# Designing a minibinder against a barstar family protein

The target is a bacterial protein of the barstar family. The site is a mostly helical surface of aromatic and aliphatic side chains, with polar and charged residues among them.

Target sequence: MKSKASKHTRYVIDASKITDKQSLLSCIQVAFFPHLNECAKNLDAFWDELNSLRNGKILIKNAQILLNTKDDFAQNMLTFLNALKDEGWKIKFKEAKDA

The binder has 87 residues and three helices, and initially meets the target mainly through helices 1 and 3.

Starting binder: DDDDELEKRINTLSSLAKQIKDMANAGGNASEIKRKIRELKKKIQEFMKKNRHKLSEDQLQRLRQLKFFLFFIYLFVIIFNESSSSQ

Computed backbone of the complex, before any changes:
């Protein structure tokens, strides 16, 4: 009974939790590899899980933080997301209204 | 055979990504690793553009996964391998 869910993978990144380079890395790990521990410090775990990564949609919640800040970590994240968009990923930015 | 050549090239690109992973895990020089990442990403992008019509969906997915992983290595290197703190 998983025909529709198995065809689409949806990843959610909450930009409000990205405050520095470390939290950016953790946020990506939680979004794409939620079954891993949050403190993976080596790349072997990510390499081993890479073949499970599928084409999908990435929803960026509170996106105004990434779109409006000039901090290096946000620019690196936007560069990454734009590169994925060029590779056929669907990226949706959702801004919060209260800011 | 074209399929054999494409598969061999993809395996080479994958092996290069793995070597960069090993350098990053070992605490290698961040600037050198970033350079290798940029070079490999370019090679993958050019390979995909030139062979787009011949690559299977599985092969394309593997190449996308490699490009995605190179970004992880880049972030890892910024966070853990740089010799000086961000100011």
């Amino acid at each position: 009974m998983k025909s529709k869910a198995s065809k689409h993978t949806r990843y959610v990144i909450d930009a409000s939790k990205i405050t520095d380079k470390q939290s950016l890395l953790s946020c990506i790990q939680v979004a794409f590899f939620p079954h891993l521990n949050e403190c993976a410090k080596n790349l072997d775990a990510f390499w081993d899980e890479l073949n499970s990564l599928r084409n999908g949609k990435i929803l960026i919640k509170n996106a105004q933080i990434l779109l409006n800040t000039k901090d290096d970590f946000a620019q690196n994240m936007l560069t990454f997301l734009n590169a994925l968009k060029d590779e056929g990923w669907k990226i949706k930015f959702k801004e919060a209204k209260d800011a | 055979d074209d399929d054999d050549e494409l598969e061999k090239r993809i395996n080479t690109l994958s092996s290069l990504a793995k070597q960069i992973k090993d350098m990053a895990n070992a605490g290698g020089n961040a600037s050198e690793i970033k350079r290798k990442i940029r070079e490999l990403k370019k090679k993958i992008q050019e390979f995909m553009k030139k062979n787009r019509h011949k690559l299977s969906e599985d092969q394309l997915q593997r190449l996308r996964q490699l490009k995605f992983f190179l970004f992880f290595i880049y972030l890892f290197v910024i966070i853990f391998n740089e010799s000086s703190s961000s100011q």

All structures and binding outcomes here are computer predictions, not measurements. Each variant changes the binder and is compared with the parent, the best design up to that point.

## Around target Leu25, Leu43 and Trp47

What happens on changing phenylalanine 80 to threonine, late in helix 3? Predicted binding is about the same, and the parent stays. The ring rests on target Gln22 and Leu25, whereas threonine makes no lasting contact. This packing seems dispensable, though new contacts from binder Arg64 and Glu82 may compensate.

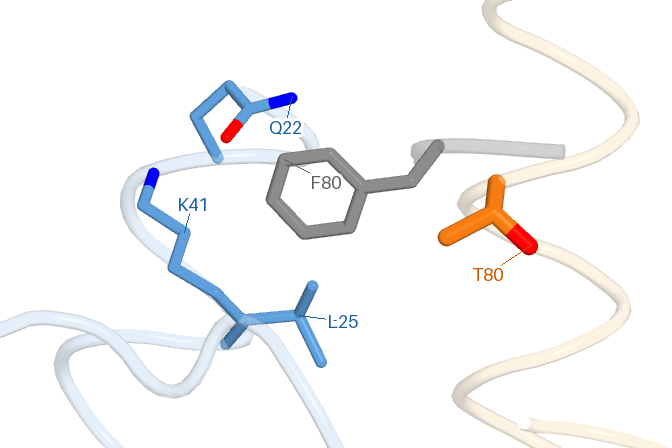
Phenylalanine 80 to threonine near target Gln22, Leu25 and Lys41, with the old side chain gray, the new one orange and target residues blue. The close-ups each come from a single predicted structure, whose polar contacts are dashed; a bond that most other predictions lack is treated as absent in the text.

What about phenylalanine 69 to proline, in the middle of that helix? Predicted binding is far weaker, so Phe69 stays. Its ring nestles against target Phe46, Trp47 and Leu50, but with proline the binder cannot be placed reliably. Proline removes the ring and lacks the backbone NH a helix uses for hydrogen bonding, and either could be responsible.

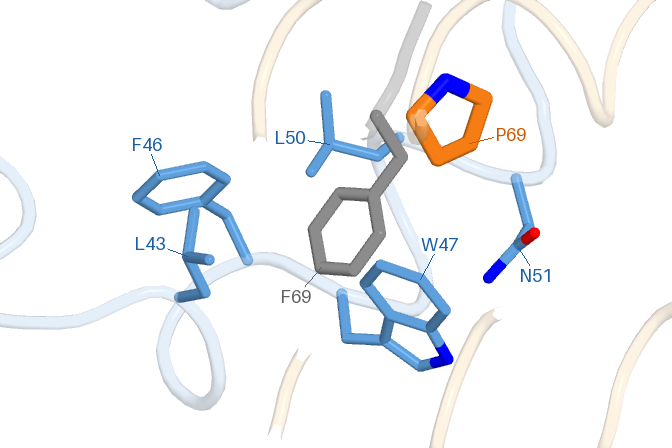
Phenylalanine 69 to proline, with target Leu43, Phe46, Trp47, Leu50 and Asn51.

How does asparagine 25 to tyrosine fare in helix 1? It gives much weaker predicted binding and is dropped. Asparagine hydrogen-bonds to target Asp44 and the backbone of Leu43. Tyrosine still touches both, but bonds to target Asn42 instead, and binder Ile73 loses its contact with Leu43. The short amide probably fits a polar geometry that the bulky ring cannot match.

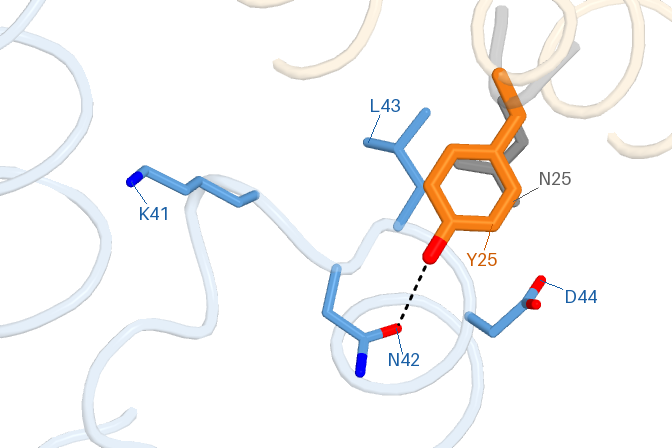
Asparagine 25 to tyrosine, with target Lys41, Asn42, Leu43 and Asp44.

## Helix 3 and neighboring helix 2

What follows from changing phenylalanine 72 to leucine in helix 3? Predicted binding is stronger, and this variant becomes the parent. Phenylalanine touches target Leu25 and Ile28; leucine keeps Ile28, while binder Ala17 gains contact with target Trp47. Both side chains suit a hydrophobic patch, and the contacts do not clearly explain the gain.

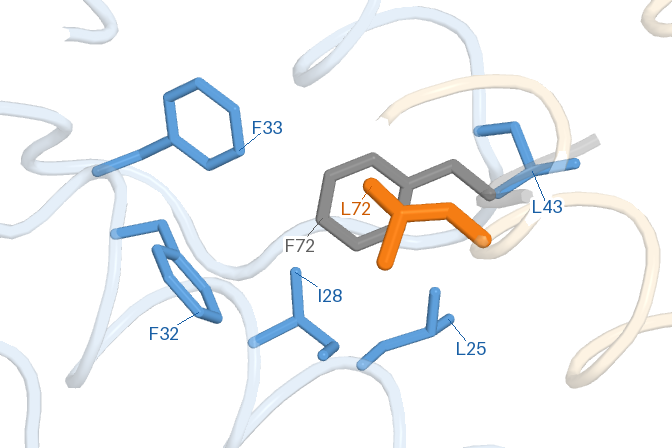
Phenylalanine 72 to leucine, with target Leu25, Ile28, Phe32, Phe33 and Leu43.

And isoleucine 78 to alanine, further along the helix? Binding is predicted to be stronger, and alanine is carried forward. Isoleucine only grazes target Asn76, while alanine sits against it. Binder Gln65 gains a hydrogen bond to the backbone of target Asn51, and binder Gln45 gains one to target Glu87. A small side chain may let the helix settle more snugly.

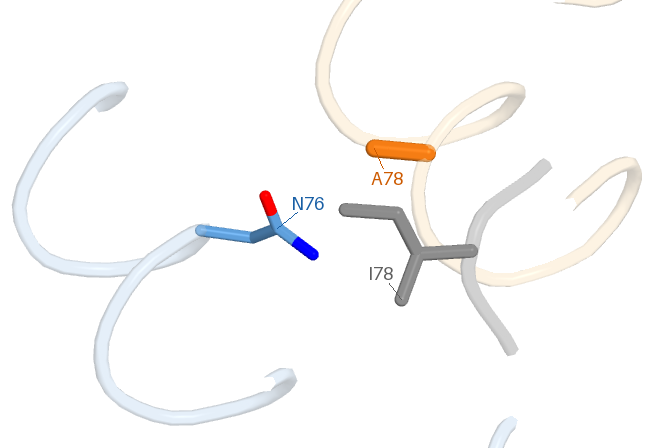
Isoleucine 78 to alanine, with target Asn76.

What does glutamine 45 to lysine do in helix 2? It leaves predicted binding about level and is not kept. Glutamine's hydrogen bond to target Glu87 disappears, and lysine finds no steady partner despite its complementary charge. That bond apparently contributes little.

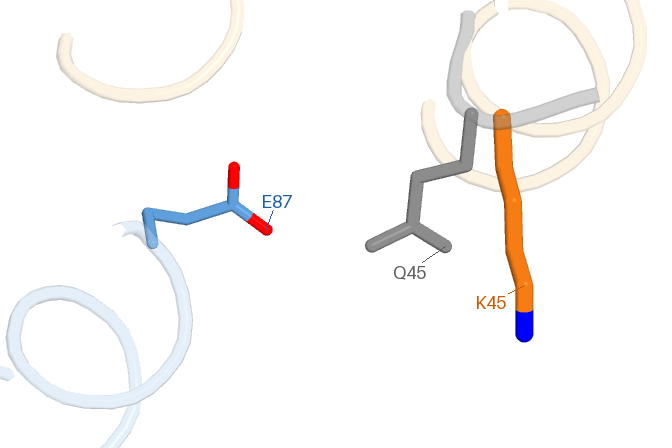
Glutamine 45 to lysine, with target Glu87.

Back in helix 3, what comes of leucine 75 to valine? Predicted binding is weaker, so leucine remains. It lies against target Leu24, Asn76, Met77 and Phe80, whereas valine merely brushes Leu24 and Met77. Valine is also hydrophobic, but is probably too short to fill this space.

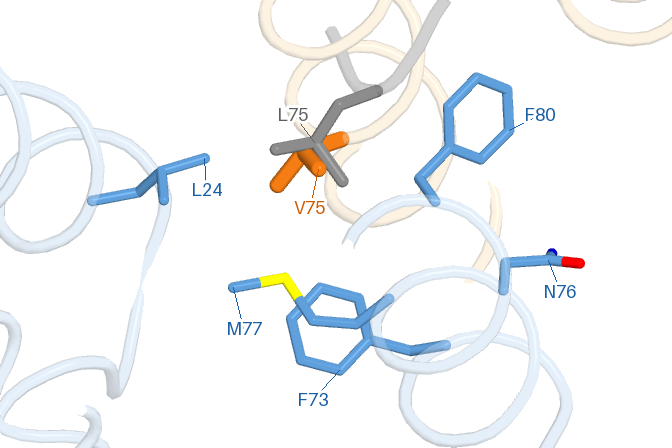
Leucine 75 to valine, with target Leu24, Phe73, Asn76, Met77 and Phe80.

## Beside target Trp47

What is the effect of lysine 21 to alanine in helix 1? Predicted binding hardly moves, and the parent stands. Lysine lies along target Leu43 and Trp47 and forms a salt bridge with Asp44; alanine only skims Leu43. Binder Lys18 takes over the bridge, which may cushion the loss.

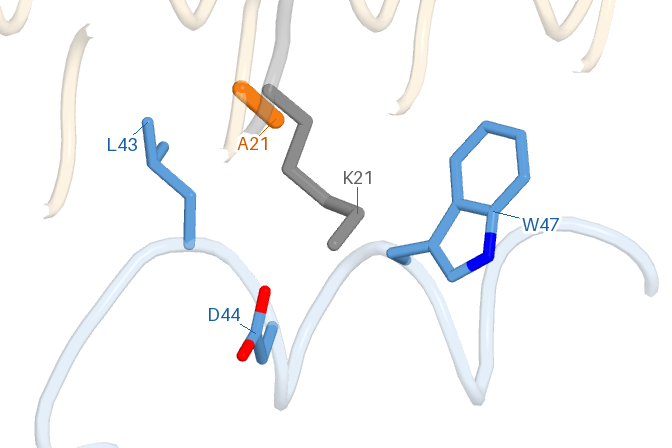
Lysine 21 to alanine, with target Leu43, Asp44 and Trp47.

How about leucine 66 to tyrosine in helix 3? There is no real difference in predicted binding, and leucine is retained. Either side chain leans on target Trp47. The larger ring finds no new partner, so there seems to be room here but little to gain.

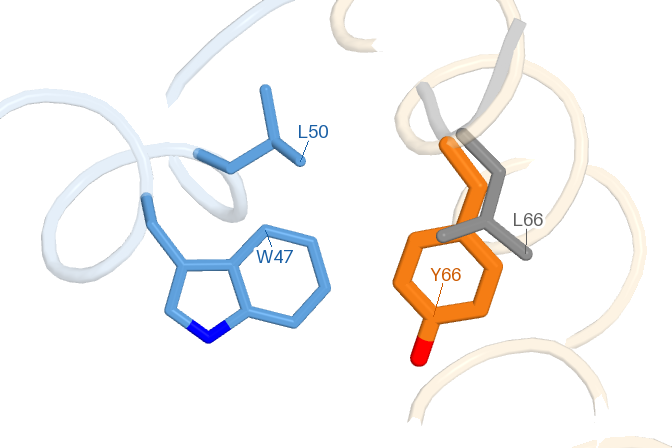
Leucine 66 to tyrosine, with target Trp47 and Leu50.

## The hydrophobic face of helix 3

Where does isoleucine 79 to valine lead? Predicted binding holds steady, and the change is set aside. Isoleucine contacts target Leu24, Phe73 and Asn76, while valine contacts target Lys21 and Leu24. Keeping a hydrophobic group against Leu24 may be enough.

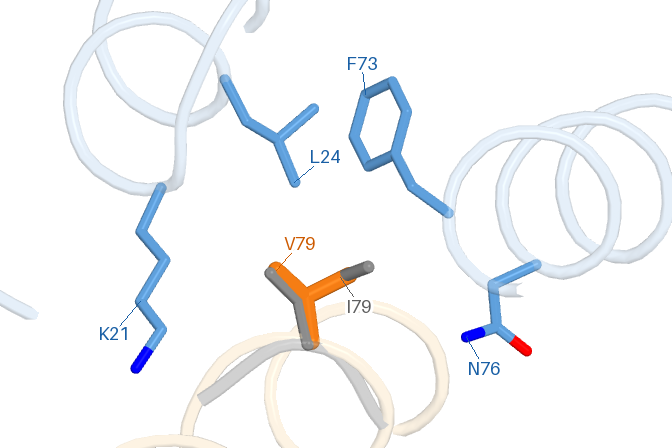
Isoleucine 79 to valine, with target Lys21, Leu24, Phe73 and Asn76.

What if phenylalanine 68 to leucine is combined with phenylalanine 69 to tyrosine? Predicted binding is far weaker, and neither is kept. Binder Phe68 reaches target Phe32, Leu53, Phe80, Leu84 and Trp89, of which leucine retains only Leu53 and Trp89. Tyr69 preserves the contacts with target Phe46, Trp47 and Leu50 and adds a hydrogen bond to the backbone of target Leu43. An underfilled pocket at 68 could be costly, as could a hydroxyl in hydrophobic surroundings at 69; this variant cannot separate them.

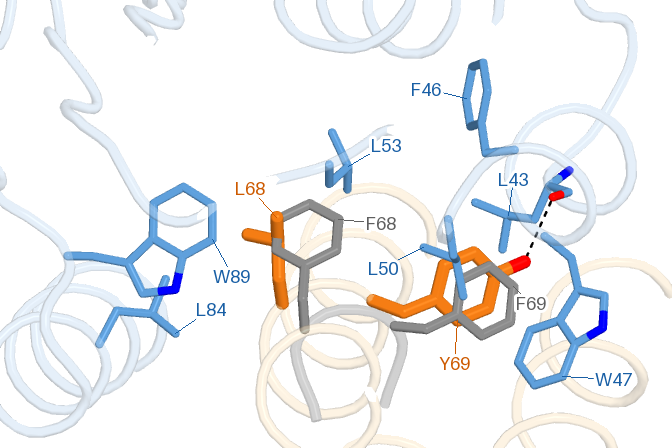
Phenylalanine 68 to leucine and phenylalanine 69 to tyrosine, with target Leu43, Phe46, Trp47, Leu50, Leu53, Leu84 and Trp89.

What if phenylalanine 71 to leucine is combined with isoleucine 79 to leucine? Predicted binding is stronger, and both enter the parent. Leu71 keeps the ring's contacts with target Phe80, Ala83 and Leu84 but leaves Glu87, which gains a salt bridge with binder Lys41. Leu79 keeps target Leu24 and Phe73 and trades Asn76 for Lys21. The hydrophobic face may fit better after this repacking, but neither change can be credited alone.

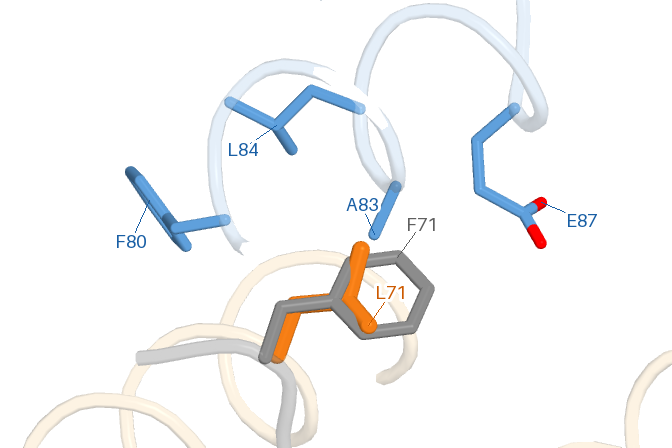
Phenylalanine 71 to leucine, with target Phe80, Ala83, Leu84 and Glu87.

## Target Glu87 and the length of helix 3

What results from glutamine 45 to glutamate in helix 2? Predicted binding is essentially unchanged, and glutamine stays. It now makes only glancing contact with target Glu87, and glutamate puts a like charge nearby. Since lysine also made little difference, this position seems insensitive to charge.

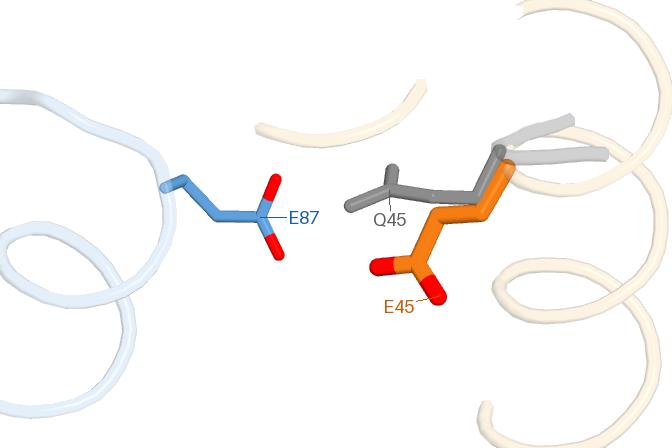
Glutamine 45 to glutamate, with target Glu87.

How does leucine 71 to methionine compare? The two are on a par in predicted binding, so leucine is kept. Methionine covers the same target Phe80, Ala83 and Leu84 and also reaches Glu87. Either aliphatic side chain appears to serve this patch.

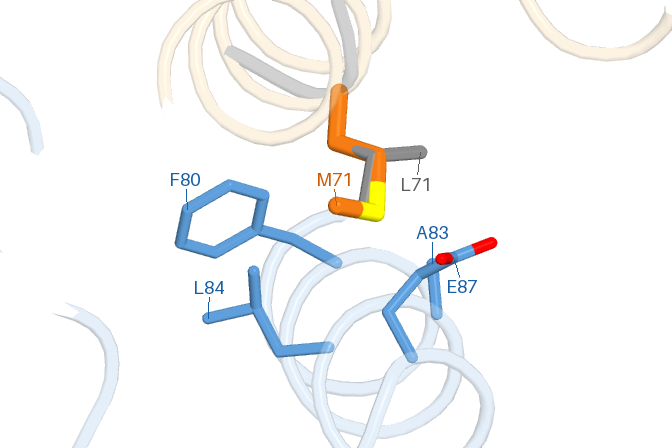
Leucine 71 to methionine, with target Phe80, Ala83, Leu84 and Glu87.

What about the reversal, leucine 72 to phenylalanine? Predicted binding stays about the same, and the parent is retained. Leucine now touches target Phe33, Phe46 and Phe80. The ring gives up Phe33 and adds Leu25, Ile28 and Leu43, while binder Leu75 loses target Ile28. Leucine's earlier advantage may therefore depend on its neighbors, several of which have since changed.

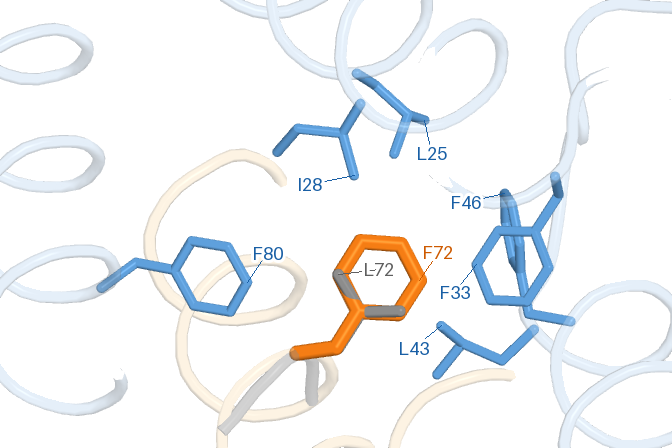
Leucine 72 to phenylalanine, with target Leu25, Ile28, Phe33, Leu43, Phe46 and Phe80.

What does aspartate 58 to glutamate do near the start of helix 3? Predicted binding barely shifts, and aspartate remains. Neither side chain engages the target consistently, and the charge is the same, which probably explains the result.

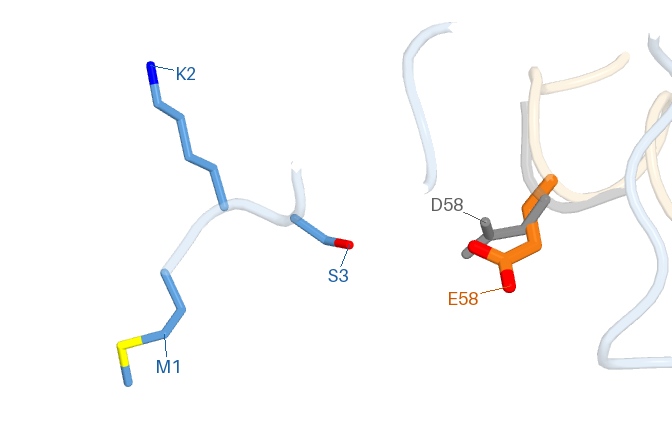
Aspartate 58 to glutamate, with target Met1, Lys2 and Ser3.

What happens with alanine 78 to phenylalanine? Predicted binding is weaker, so alanine stays. The ring extends beyond target Asn76 to Asp72 and Phe73, but binder Phe68 and Leu72 both lose contact with target Phe80. Bulk here may shift the helix in its seat, consistent with alanine also outperforming isoleucine.

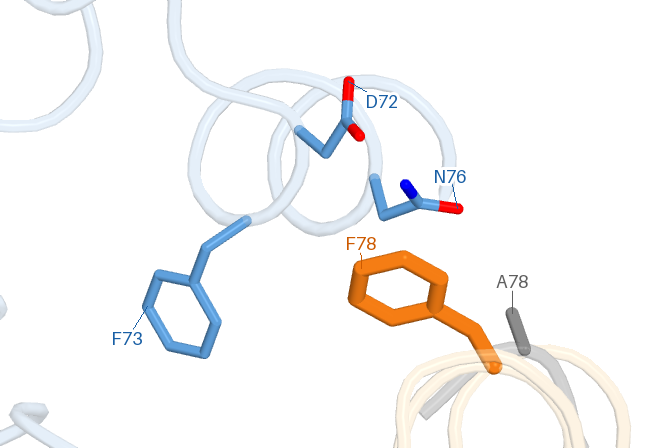
Alanine 78 to phenylalanine, with target Asp72, Phe73 and Asn76.

## The whole interface

The best design carries phenylalanine 71 to leucine, phenylalanine 72 to leucine, isoleucine 78 to alanine and isoleucine 79 to leucine. Its predicted binding is far stronger than the starting binder's, and its interface is modelled with confidence.

Final binder: DDDDELEKRINTLSSLAKQIKDMANAGGNASEIKRKIRELKKKIQEFMKKNRHKLSEDQLQRLRQLKFFLLLIYLFVALFNESSSSQ

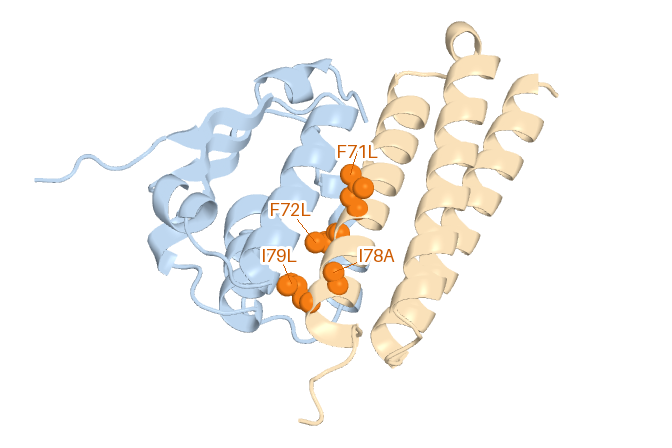
The final complex, with the target pale blue, the binder pale orange and the side chains that differ from the start as orange spheres.

The predictions favor a hydrophobic helix 3 with side chains sized to their spaces. Binder Phe68 fills the pocket lined by target Phe32, Leu53, Phe80, Leu84 and Trp89, and binder Phe69 meets target Phe46, Trp47 and Leu50. Leucine suits binder position 75 and alanine suits 78. Leucines also work at 71, 72 and 79, where other hydrophobic residues are tolerated. On helix 1, Asn25 supplies compact hydrogen bonding to target Asp44 and the Leu43 backbone.

Binder positions 21, 45, 58, 66 and 80 accept the changes tried. The predictions argue against proline at 69, tyrosine at 25, valine at 75, bulky side chains at 78, and pairing leucine at 68 with tyrosine at 69.